Shaping a nanobody against a FlgD/Vpr Ig-like domain

A phenylalanine lies amid the strands that form this binding site, with a tyrosine, an arginine and a threonine nearby and an isoleucine-leucine-glycine loop alongside. The target is a bacterial FlgD/Vpr Ig-like domain-containing protein, possibly just one domain of it, and the binder is a nanobody. Nothing here is measured: every structure and outcome comes from a computer prediction.

Target sequence: MKNYPNPFNPSTTISYTLPEASTVRLTIYNILGQQVRTLINNRQAAGIHAVQWDGHDDAGRSVASGLYFYRLTAGEFTQTQKMLLLK

Starting nanobody: QVQLVESGGGLVQAGGSLRLSCAASGNILYIKSWGWYRQTPGSQRELVATIDYDLLNEAGNTNYVDSVKGRFTISGDNAKNTVYLQMSSLKPEDTAVYYCNLRAIGFDPIPLKNYWGQGTQVTVSS

Co-folded model of the target and the binder:
């Protein structure tokens, strides 16, 4: 799982591969561990997926430049990666 | 869980050298800074050296307490989750327990945290 571009302004695409159909949650967190945005929270088929984050929180507000973390959960699988927003 | 393991302390004669190491175990997503601190009985823990990483400067920015400038060198190998303190021209007043500090974001939880080692004794004889 990775995002491109990185650093980004204000949009980046997060790509991942599911080996089997799963309920997927993809969530963005700030360095304080606060949830910023939920991008995916539904069932997805096996295969390659891509989702864009536009640098906005769940309330639709633009977030500040800085480090963010995206966490994918698919069944028992969990992966977290960092990304850098530079406005 | 992130855990810090220090090594390299011991007894050395004045004018001698030691190299302290501190390695972090566990999953680390982001290292903000490493530090070395020291403490003598009855005193507050004192900053010795730090290396701080901004988002674009992987080489890090170092800072030292005046009493060790020119004698001690902090360096990081973040690929190995390790920090070093090269100590040269040691003096009896450098005798203390040395602690490593890591400010980092681990895998779970995400928040930036301070992690501390248990300390390693450095004793400088005259």
């Amino acid at each position: 799982m990775k995002n491109y571009p990185n650093p980004f302004n204000p949009s980046t695409t997060i790509s991942y591969t599911l080996p089997e159909a799963s309920t997927v949650r993809l969530t963005i967190y700030n360095i304080l561990g606060q949830q910023v945005r939920t991008l995916i929270n539904n069932r997805q088929a096996a295969g390659i997926h891509a989702v864009q984050w536009d640098g906005h929180d769940d309330a639709g507000r633009s977030v500040a430049s800085g480090l963010y973390f995206y966490r994918l959960t698919a069944g028992e699988f969990t992966q977290t990666q960092k990304m850098l927003l530079l406005k | 869980q992130v855990q810090l393991v220090e090594s390299g302390g011991g007894l050395v004669q004045a004018g001698g050298s030691l190299r302290l190491s501190c390695a972090a175990s566990g999953n680390i997503l982001y290292i903000k800074s490493w530090g070395w601190y020291r403490q003598t009985p009855g005193s507050q823990r004192e900053l010795v050296a730090t290396i701080d990483y901004d988002l674009l400067n992987e080489a890090g920015n170092t800072n030292y307490v005046d009493s060790v400038k020119g004698r001690f060198t902090i360096s990081g190998d973040n690929a190995k989750n390790t920090v070093y303190l090269q100590m040269s021209s040691l003096k009896p007043e450098d005798t203390a327990v040395y602690y490593c500090n890591l400010r980092a974001i681990g895998f779970d939880p995400i928040p930036l945290k301070n992690y501390w080692g248990q300390g390693t004794q450095v004793t400088v004889s005259s």

Numbering runs sequentially along each chain and follows no antibody scheme. The phenylalanine is target Phe69. Changes are always in the nanobody, and each variant is built from the running best and compared with it.

1. Leucine 55 goes to glutamate and glutamate 58 to glycine in CDR2, and phenylalanine 107 to glutamine in CDR3. Leu55 rests on target Leu67 and Leu84, while Glu58 has no lasting contact. Phe107 touches target Thr80 and hydrogen-bonds through its backbone to Arg71. As far as binding goes, the set is predicted to be beneficial, and it becomes the running best. Glu55 lies against target Gly66 and Leu67 and hydrogen-bonds to the Leu67 backbone, Gln107 bonds to the Thr80 backbone, and Gly58 stays out of contact. Nanobody Tyr30 gains target Ile31 and Phe69, and Leu56 gains Ser65, although Ile110 loses Arg71 and Leu112 loses its backbone bond to Ile31. Polar side chains pairing with exposed backbone may help, but no single change can take the credit.

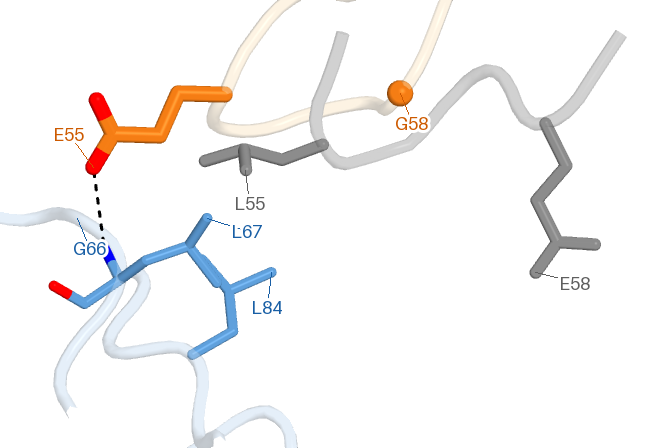
Leucine 55 to glutamate and glutamate 58 to glycine, with target Gly66, Leu67 and Leu84; in close-ups, old side chains are gray, new ones orange and target residues blue. Only one of the repeated predictions is pictured each time, with dashes for its possible hydrogen bonds; the text goes by what most predictions agree on, which may be fewer bonds.

2. Leucine 29 goes to asparagine and tyrosine 30 to arginine in CDR1, and isoleucine 110 to tyrosine in CDR3. All three old residues touch target Phe69. On the target, Leu29 also reaches Thr80 and Lys82, Tyr30 reaches Ile31, Leu67 and Lys82, and Ile110 reaches Tyr29 and Gly33. With these changes, the binder is predicted to bind far less tightly. No reliable pose emerges, perhaps because so much of the nonpolar cover over Phe69 is altered at once.

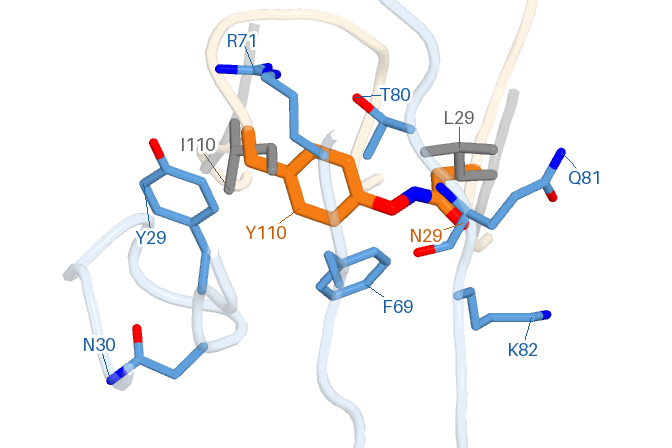
Isoleucine 110 to tyrosine and leucine 29 to asparagine, laid onto the earlier pose by target Tyr29, Phe69 and Thr80.

3. Proline 111 goes to lysine in CDR3, where the proline leans on target Leu32. The variant's modelled grip is tighter than before, so the lysine is carried forward. Lys111 itself makes no steady contact, while nanobody Ile110 picks up target Thr80 and Leu112 slips off Ile31. Removing proline's rigid ring may let the loop settle better, though the contacts alone do not explain the gain.

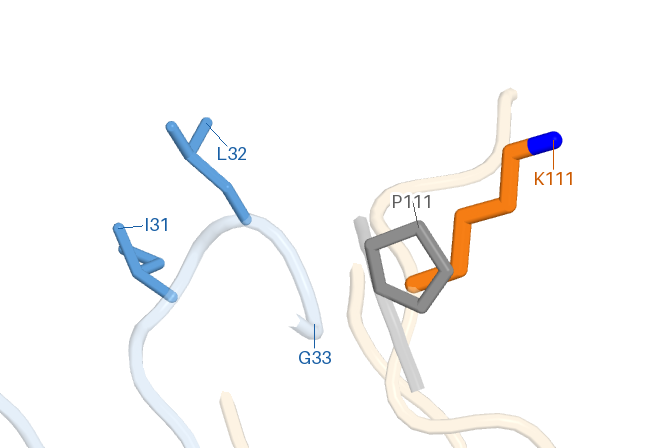
Proline 111 to lysine, beside target Ile31, Leu32 and Gly33.

4. Tyrosine 30 goes to leucine and isoleucine 110 to tyrosine. Tyr30 covers target Ile31, Leu67 and Phe69, and Ile110 sits among target Tyr29, Phe69, Arg71 and Thr80. For predicted binding, the pair is strongly detrimental, and the nanobody has no dependable placement. Leucine may cover too little at 30, or tyrosine may be too bulky at 110.

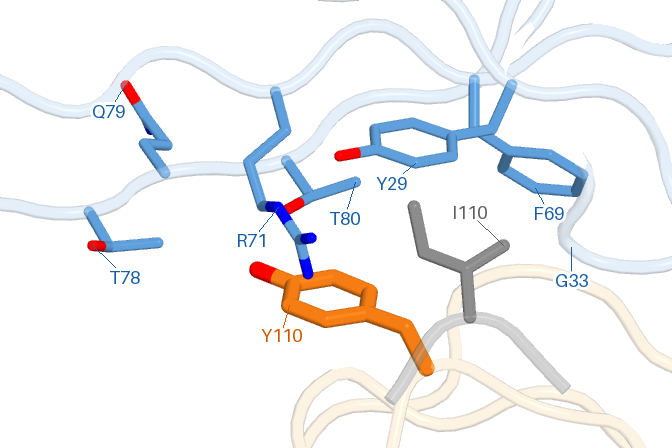
Isoleucine 110 to tyrosine, laid onto the earlier pose by target Tyr29, Phe69, Arg71 and Thr80.

5. Tyrosine 30 goes to tryptophan and isoleucine 105, in CDR3, to valine. Both old residues touch target Ile31 and Phe69, and Tyr30 also touches Leu67. With this pair, the binder appears in the model to bind more tightly, and it becomes the running best. Both new side chains keep the same partners. Nanobody Gln107 and Leu112 now bond through their backbones to target Arg71 and Ile31 respectively, and Lys111 reaches Leu32. Nanobody Leu29 loses a backbone bond to target Lys82, and Leu56 loses Gly66. A broader ring with a smaller neighbour plausibly fits this hydrophobic patch better, but neither change is tested alone.

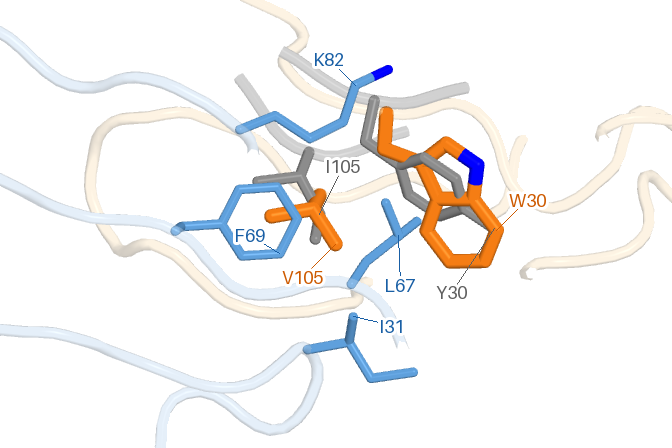
Tyrosine 30 to tryptophan and isoleucine 105 to valine, with target Ile31, Leu67, Phe69 and Lys82.

6. Glutamine 107 goes to phenylalanine, isoleucine 110 to threonine and leucine 112 to proline. Gln107 touches target Thr80 and Arg71, Ile110 occupies its spot by target Tyr29 and Phe69, and Leu112 pairs backbone to backbone with target Ile31. The predicted grip is far looser than before, with no trustworthy pose. Proline has no amide hydrogen and could disrupt that pairing, while threonine puts a hydroxyl into a largely nonpolar contact.

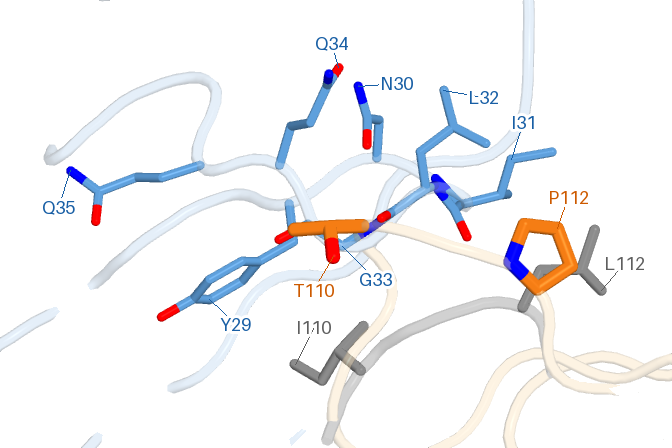
Isoleucine 110 to threonine and leucine 112 to proline, laid onto the earlier pose along target Tyr29 to Gln35.

7. Glutamate 55 goes to aspartate, aspartate 108 to threonine and isoleucine 110 to glutamate. Glu55 bonds to the target Leu67 backbone, Asp108 only grazes target Arg71, and Ile110 lies against that arginine and Phe69. In binding terms, the combination is computed to be very detrimental, and the complex is left uncertain. A salt bridge from Glu110 to Arg71 is tempting on paper, but burying a charge beside aromatic rings is probably costly. The other two changes may contribute.

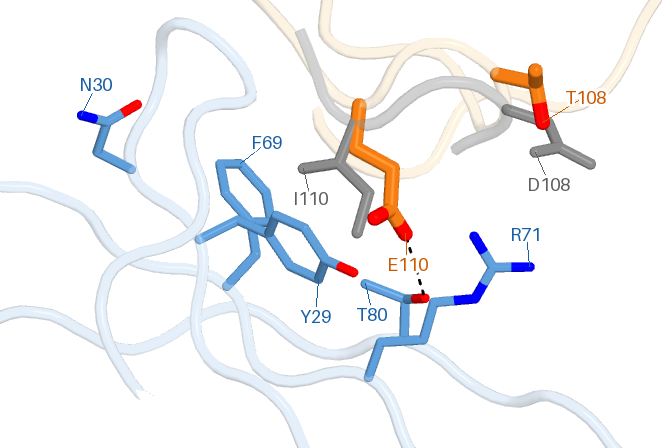
Isoleucine 110 to glutamate and aspartate 108 to threonine, with target Tyr29, Phe69, Arg71 and Thr80.

8. Leucine 112 goes to arginine. The leucine's one steady contact is its backbone hydrogen bond with target Ile31. With arginine, the binder is expected to bind much less tightly, and no convincing pose is found. Arginine could make the same backbone bond, so the contacts do not explain this. The leucine side chain may help hold CDR3 in shape.

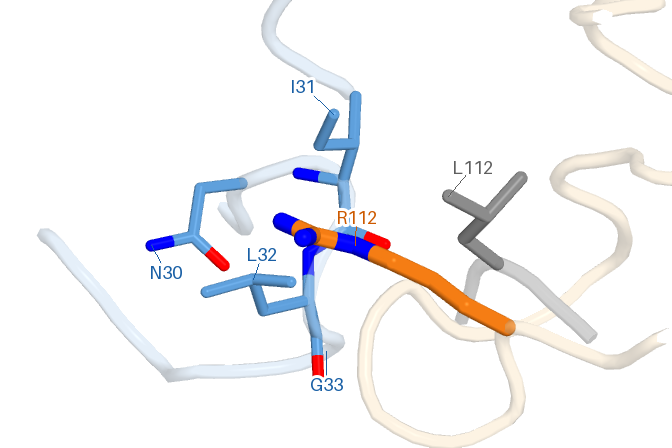
Leucine 112 to arginine, laid onto the earlier pose by target Asn30, Ile31, Leu32 and Gly33.

9. Leucine 29 goes to aspartate, valine 105 to threonine and glutamine 107 to tyrosine. Leu29 and Val105 both touch target Phe69, with Thr80 and Ile31 as their respective second partners, and Gln107 contacts target Arg71 and Thr80. The modelled grip is much looser than before, and the binding mode is unresolved. Two polar groups beside Phe69 are a likely problem, since they would shed water with little in return.

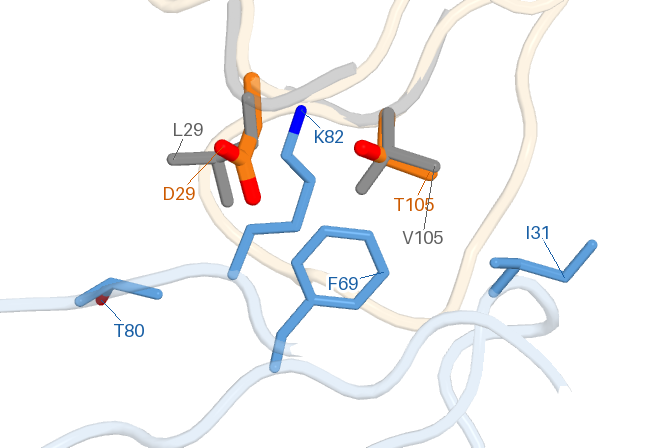
Leucine 29 to aspartate and valine 105 to threonine, laid onto the earlier pose by target Ile31, Phe69, Thr80 and Lys82.

10. Isoleucine 110 goes to valine, trimming one carbon from the side chain that touches target Tyr29, Phe69, Arg71 and Thr80. As far as predicted binding goes, the change is neutral, and the running best keeps isoleucine. Val110 retains all those partners except Arg71, which also loses its bond to the nanobody's Gln107 backbone. A compact, branched hydrocarbon seems to be what counts here, with the Arg71 contacts dispensable.

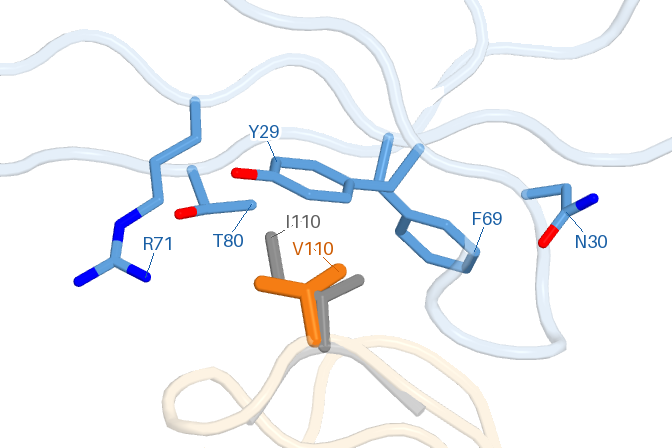
Isoleucine 110 to valine, with target Tyr29, Phe69, Arg71 and Thr80.

11. Leucine 29 goes to isoleucine, tryptophan 30 to methionine and isoleucine 110 to valine. All three old residues meet target Phe69, and Trp30 also spans target Ile31 and Leu67. With these changes, the binder is predicted to bind less tightly. Ile29 adds target Gln81, Met30 trades Ile31 for Lys82, and Val110 again drops Arg71. Nanobody Gln107 gains target Thr78, but Glu55 loses Gly66 and its bond to Leu67, and Leu56 leaves Ser65. Since valine alone is neutral, the CDR1 changes are the likelier cause, perhaps by shifting CDR2 away from its partners.

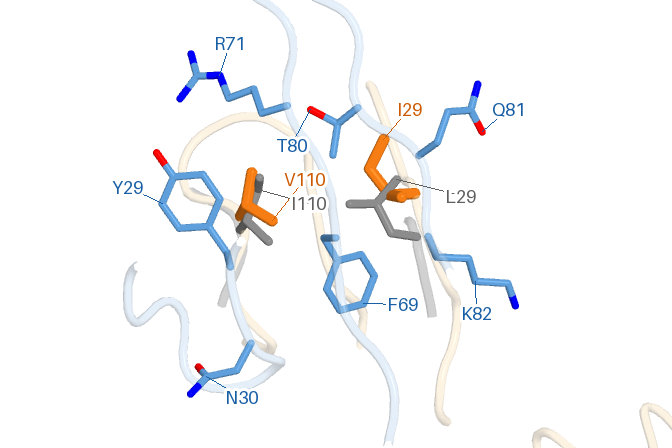
Isoleucine 110 to valine and leucine 29 to isoleucine, with target Tyr29, Phe69, Thr80 and Gln81.

12. Leucine 29 goes to phenylalanine, valine 105 to lysine and aspartate 108 to methionine. Leu29 and Val105 flank target Phe69, while Asp108 just brushes target Arg71. The computed grip is far looser than before, with no clear docking position. A charged lysine against target Ile31 and Phe69 is a natural suspect, though crowding at 29 could matter too.

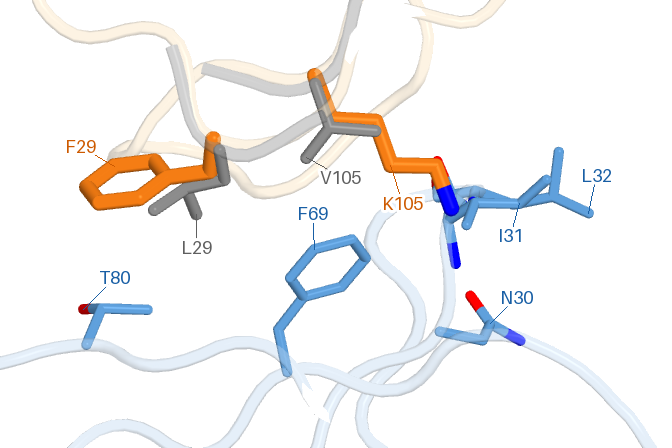
Leucine 29 to phenylalanine and valine 105 to lysine, laid onto the earlier pose by target Ile31, Phe69 and Thr80.

13. Leucine 29 goes to arginine and glutamate 55 to aspartate. Leu29 rests on target Phe69 and Thr80, and Glu55 on target Gly66 and Leu67. For binding, the pair is predicted to be highly detrimental, and no credible pose remains. Arginine brings charge to a hydrophobic contact, and the shorter aspartate may fall short of the Leu67 backbone.

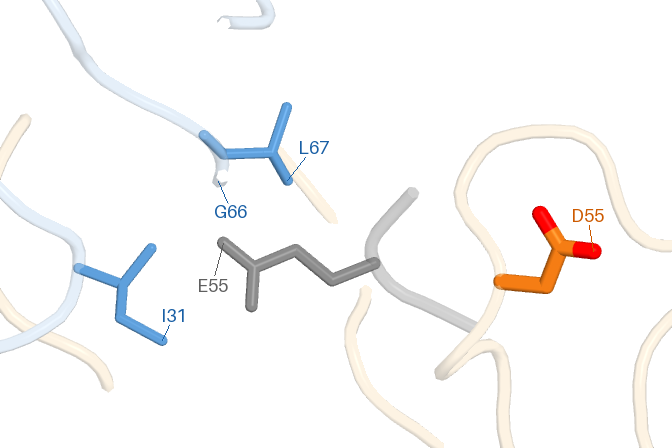
Glutamate 55 to aspartate, laid onto the earlier pose by target Ile31, Gly66 and Leu67.

14. Leucine 29 goes to tryptophan and glutamate 55 to serine, replacing the same contacts with target Phe69, Thr80, Gly66 and Leu67. With this pair, the modelled binder holds on far less tightly and cannot be placed with confidence. Tryptophan may be too large for leucine's space and serine too short to reach its partners, but the effects cannot be separated.

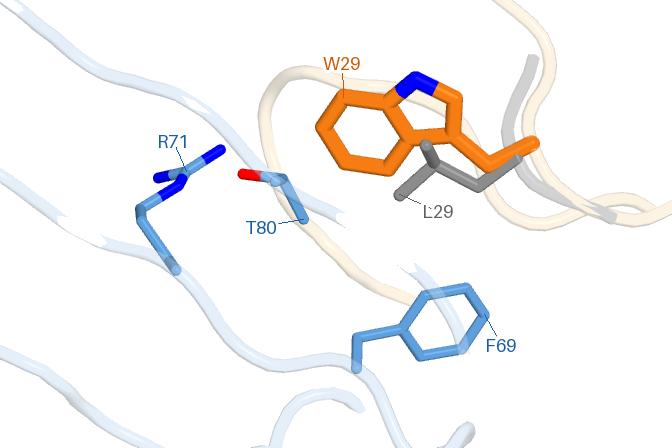
Leucine 29 to tryptophan, with target Phe69, Arg71 and Thr80.

15. Isoleucine 110 goes to histidine, at the spot bounded by target Tyr29, Phe69, Arg71 and Thr80. The variant's expected grip is much looser than before, and its pose is unreliable. A flat, polar ring is probably a poor match for a space that takes isoleucine or valine.

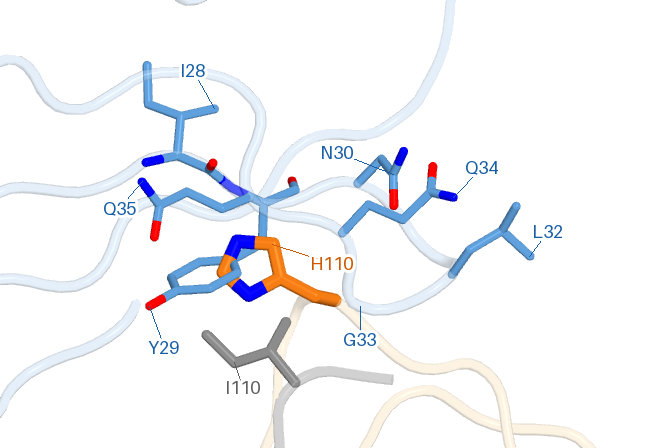
Isoleucine 110 to histidine, laid onto the earlier pose by target Tyr29, Asn30 and Gly33.

16. Isoleucine 110 goes to tryptophan, placing a large ring where the isoleucine meets target Tyr29 and Phe69. As far as binding goes, the change is predicted to be severely detrimental, with no settled pose. Tryptophan offers plenty of nonpolar surface, so size or shape is the likely obstacle.

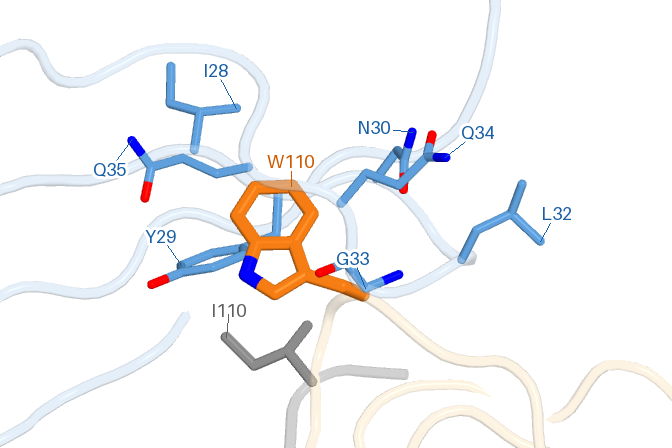
Isoleucine 110 to tryptophan, laid onto the earlier pose by target Tyr29, Asn30 and Gly33.

17. Isoleucine 110 goes to glutamine, a flexible amide in place of the hydrocarbon touching target Tyr29, Phe69, Arg71 and Thr80. With glutamine, the binder is computed to bind far less tightly, and its position is uncertain. Glutamine is only modestly larger, which suggests that polarity or the loss of branching also matters.

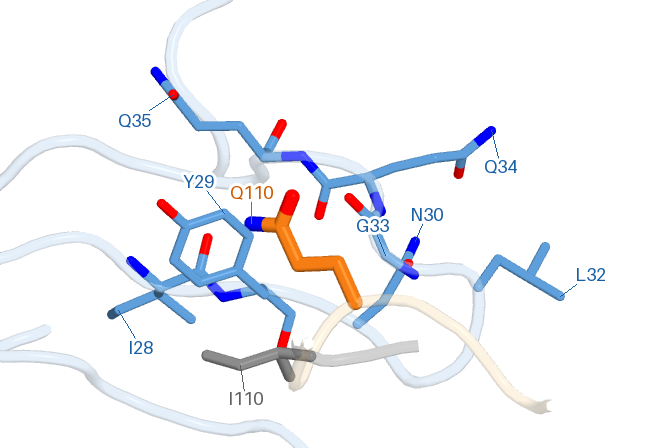
Isoleucine 110 to glutamine, laid onto the earlier pose by target Tyr29, Asn30 and Gly33.

18. Isoleucine 110 goes to tyrosine, this time by itself, against the same four target residues. The predicted grip is far looser than before, with no dependable pose, presumably because the ring does not fit. This change could account for variants 2 and 4 on its own, so they say little about their CDR1 changes.

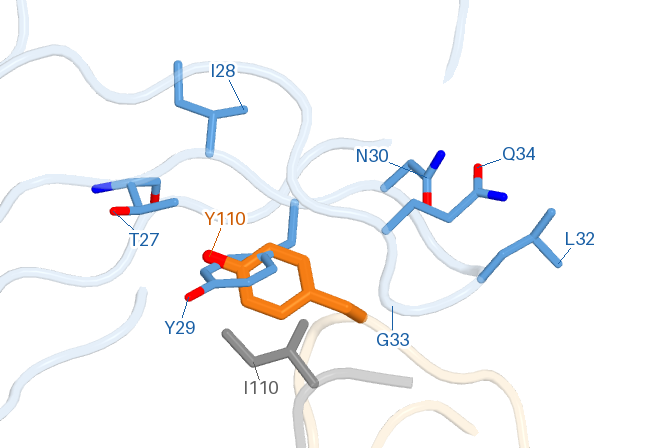
Isoleucine 110 to tyrosine, laid onto the earlier pose by target Tyr29, Asn30 and Gly33.

The overall best is variant 5, which carries Trp30, Glu55, Gly58, Val105, Gln107 and Lys111. It is predicted to bind far better than the starting nanobody, with moderate confidence in the modelled interface.

Final nanobody: QVQLVESGGGLVQAGGSLRLSCAASGNILWIKSWGWYRQTPGSQRELVATIDYDELNGAGNTNYVDSVKGRFTISGDNAKNTVYLQMSSLKPEDTAVYYCNLRAVGQDPIKLKNYWGQGTQVTVSS

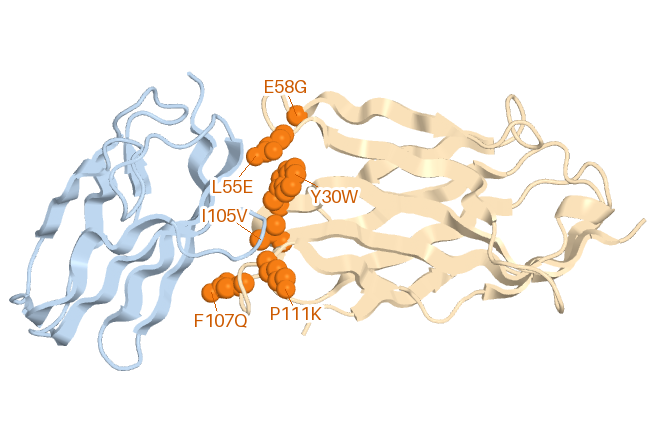
The whole final complex, with the target pale blue, the binder pale orange and side chains that differ from the start as orange spheres.

For this target, the predictions favor close hydrophobic cover of Phe69 by four nanobody positions: leucine at 29, a broad aromatic such as tryptophan at 30, a small aliphatic such as valine at 105, and isoleucine or valine at 110. The evidence is firmest at 110, where single changes are tested, and only suggestive for the other three.

Around that core, they favor Glu55 reaching the target Leu67 backbone, Gln107 beside target Arg71 and Thr80, lysine over proline at 111, and leucine at 112, whose backbone pairs with target Ile31. The choices at 55 and 107 rest on combined changes only. The predictions argue most clearly against rings or polar groups at 110 and arginine at 112, and more tentatively against charge at 29 or 105, a large ring at 29, and shorter side chains at 55.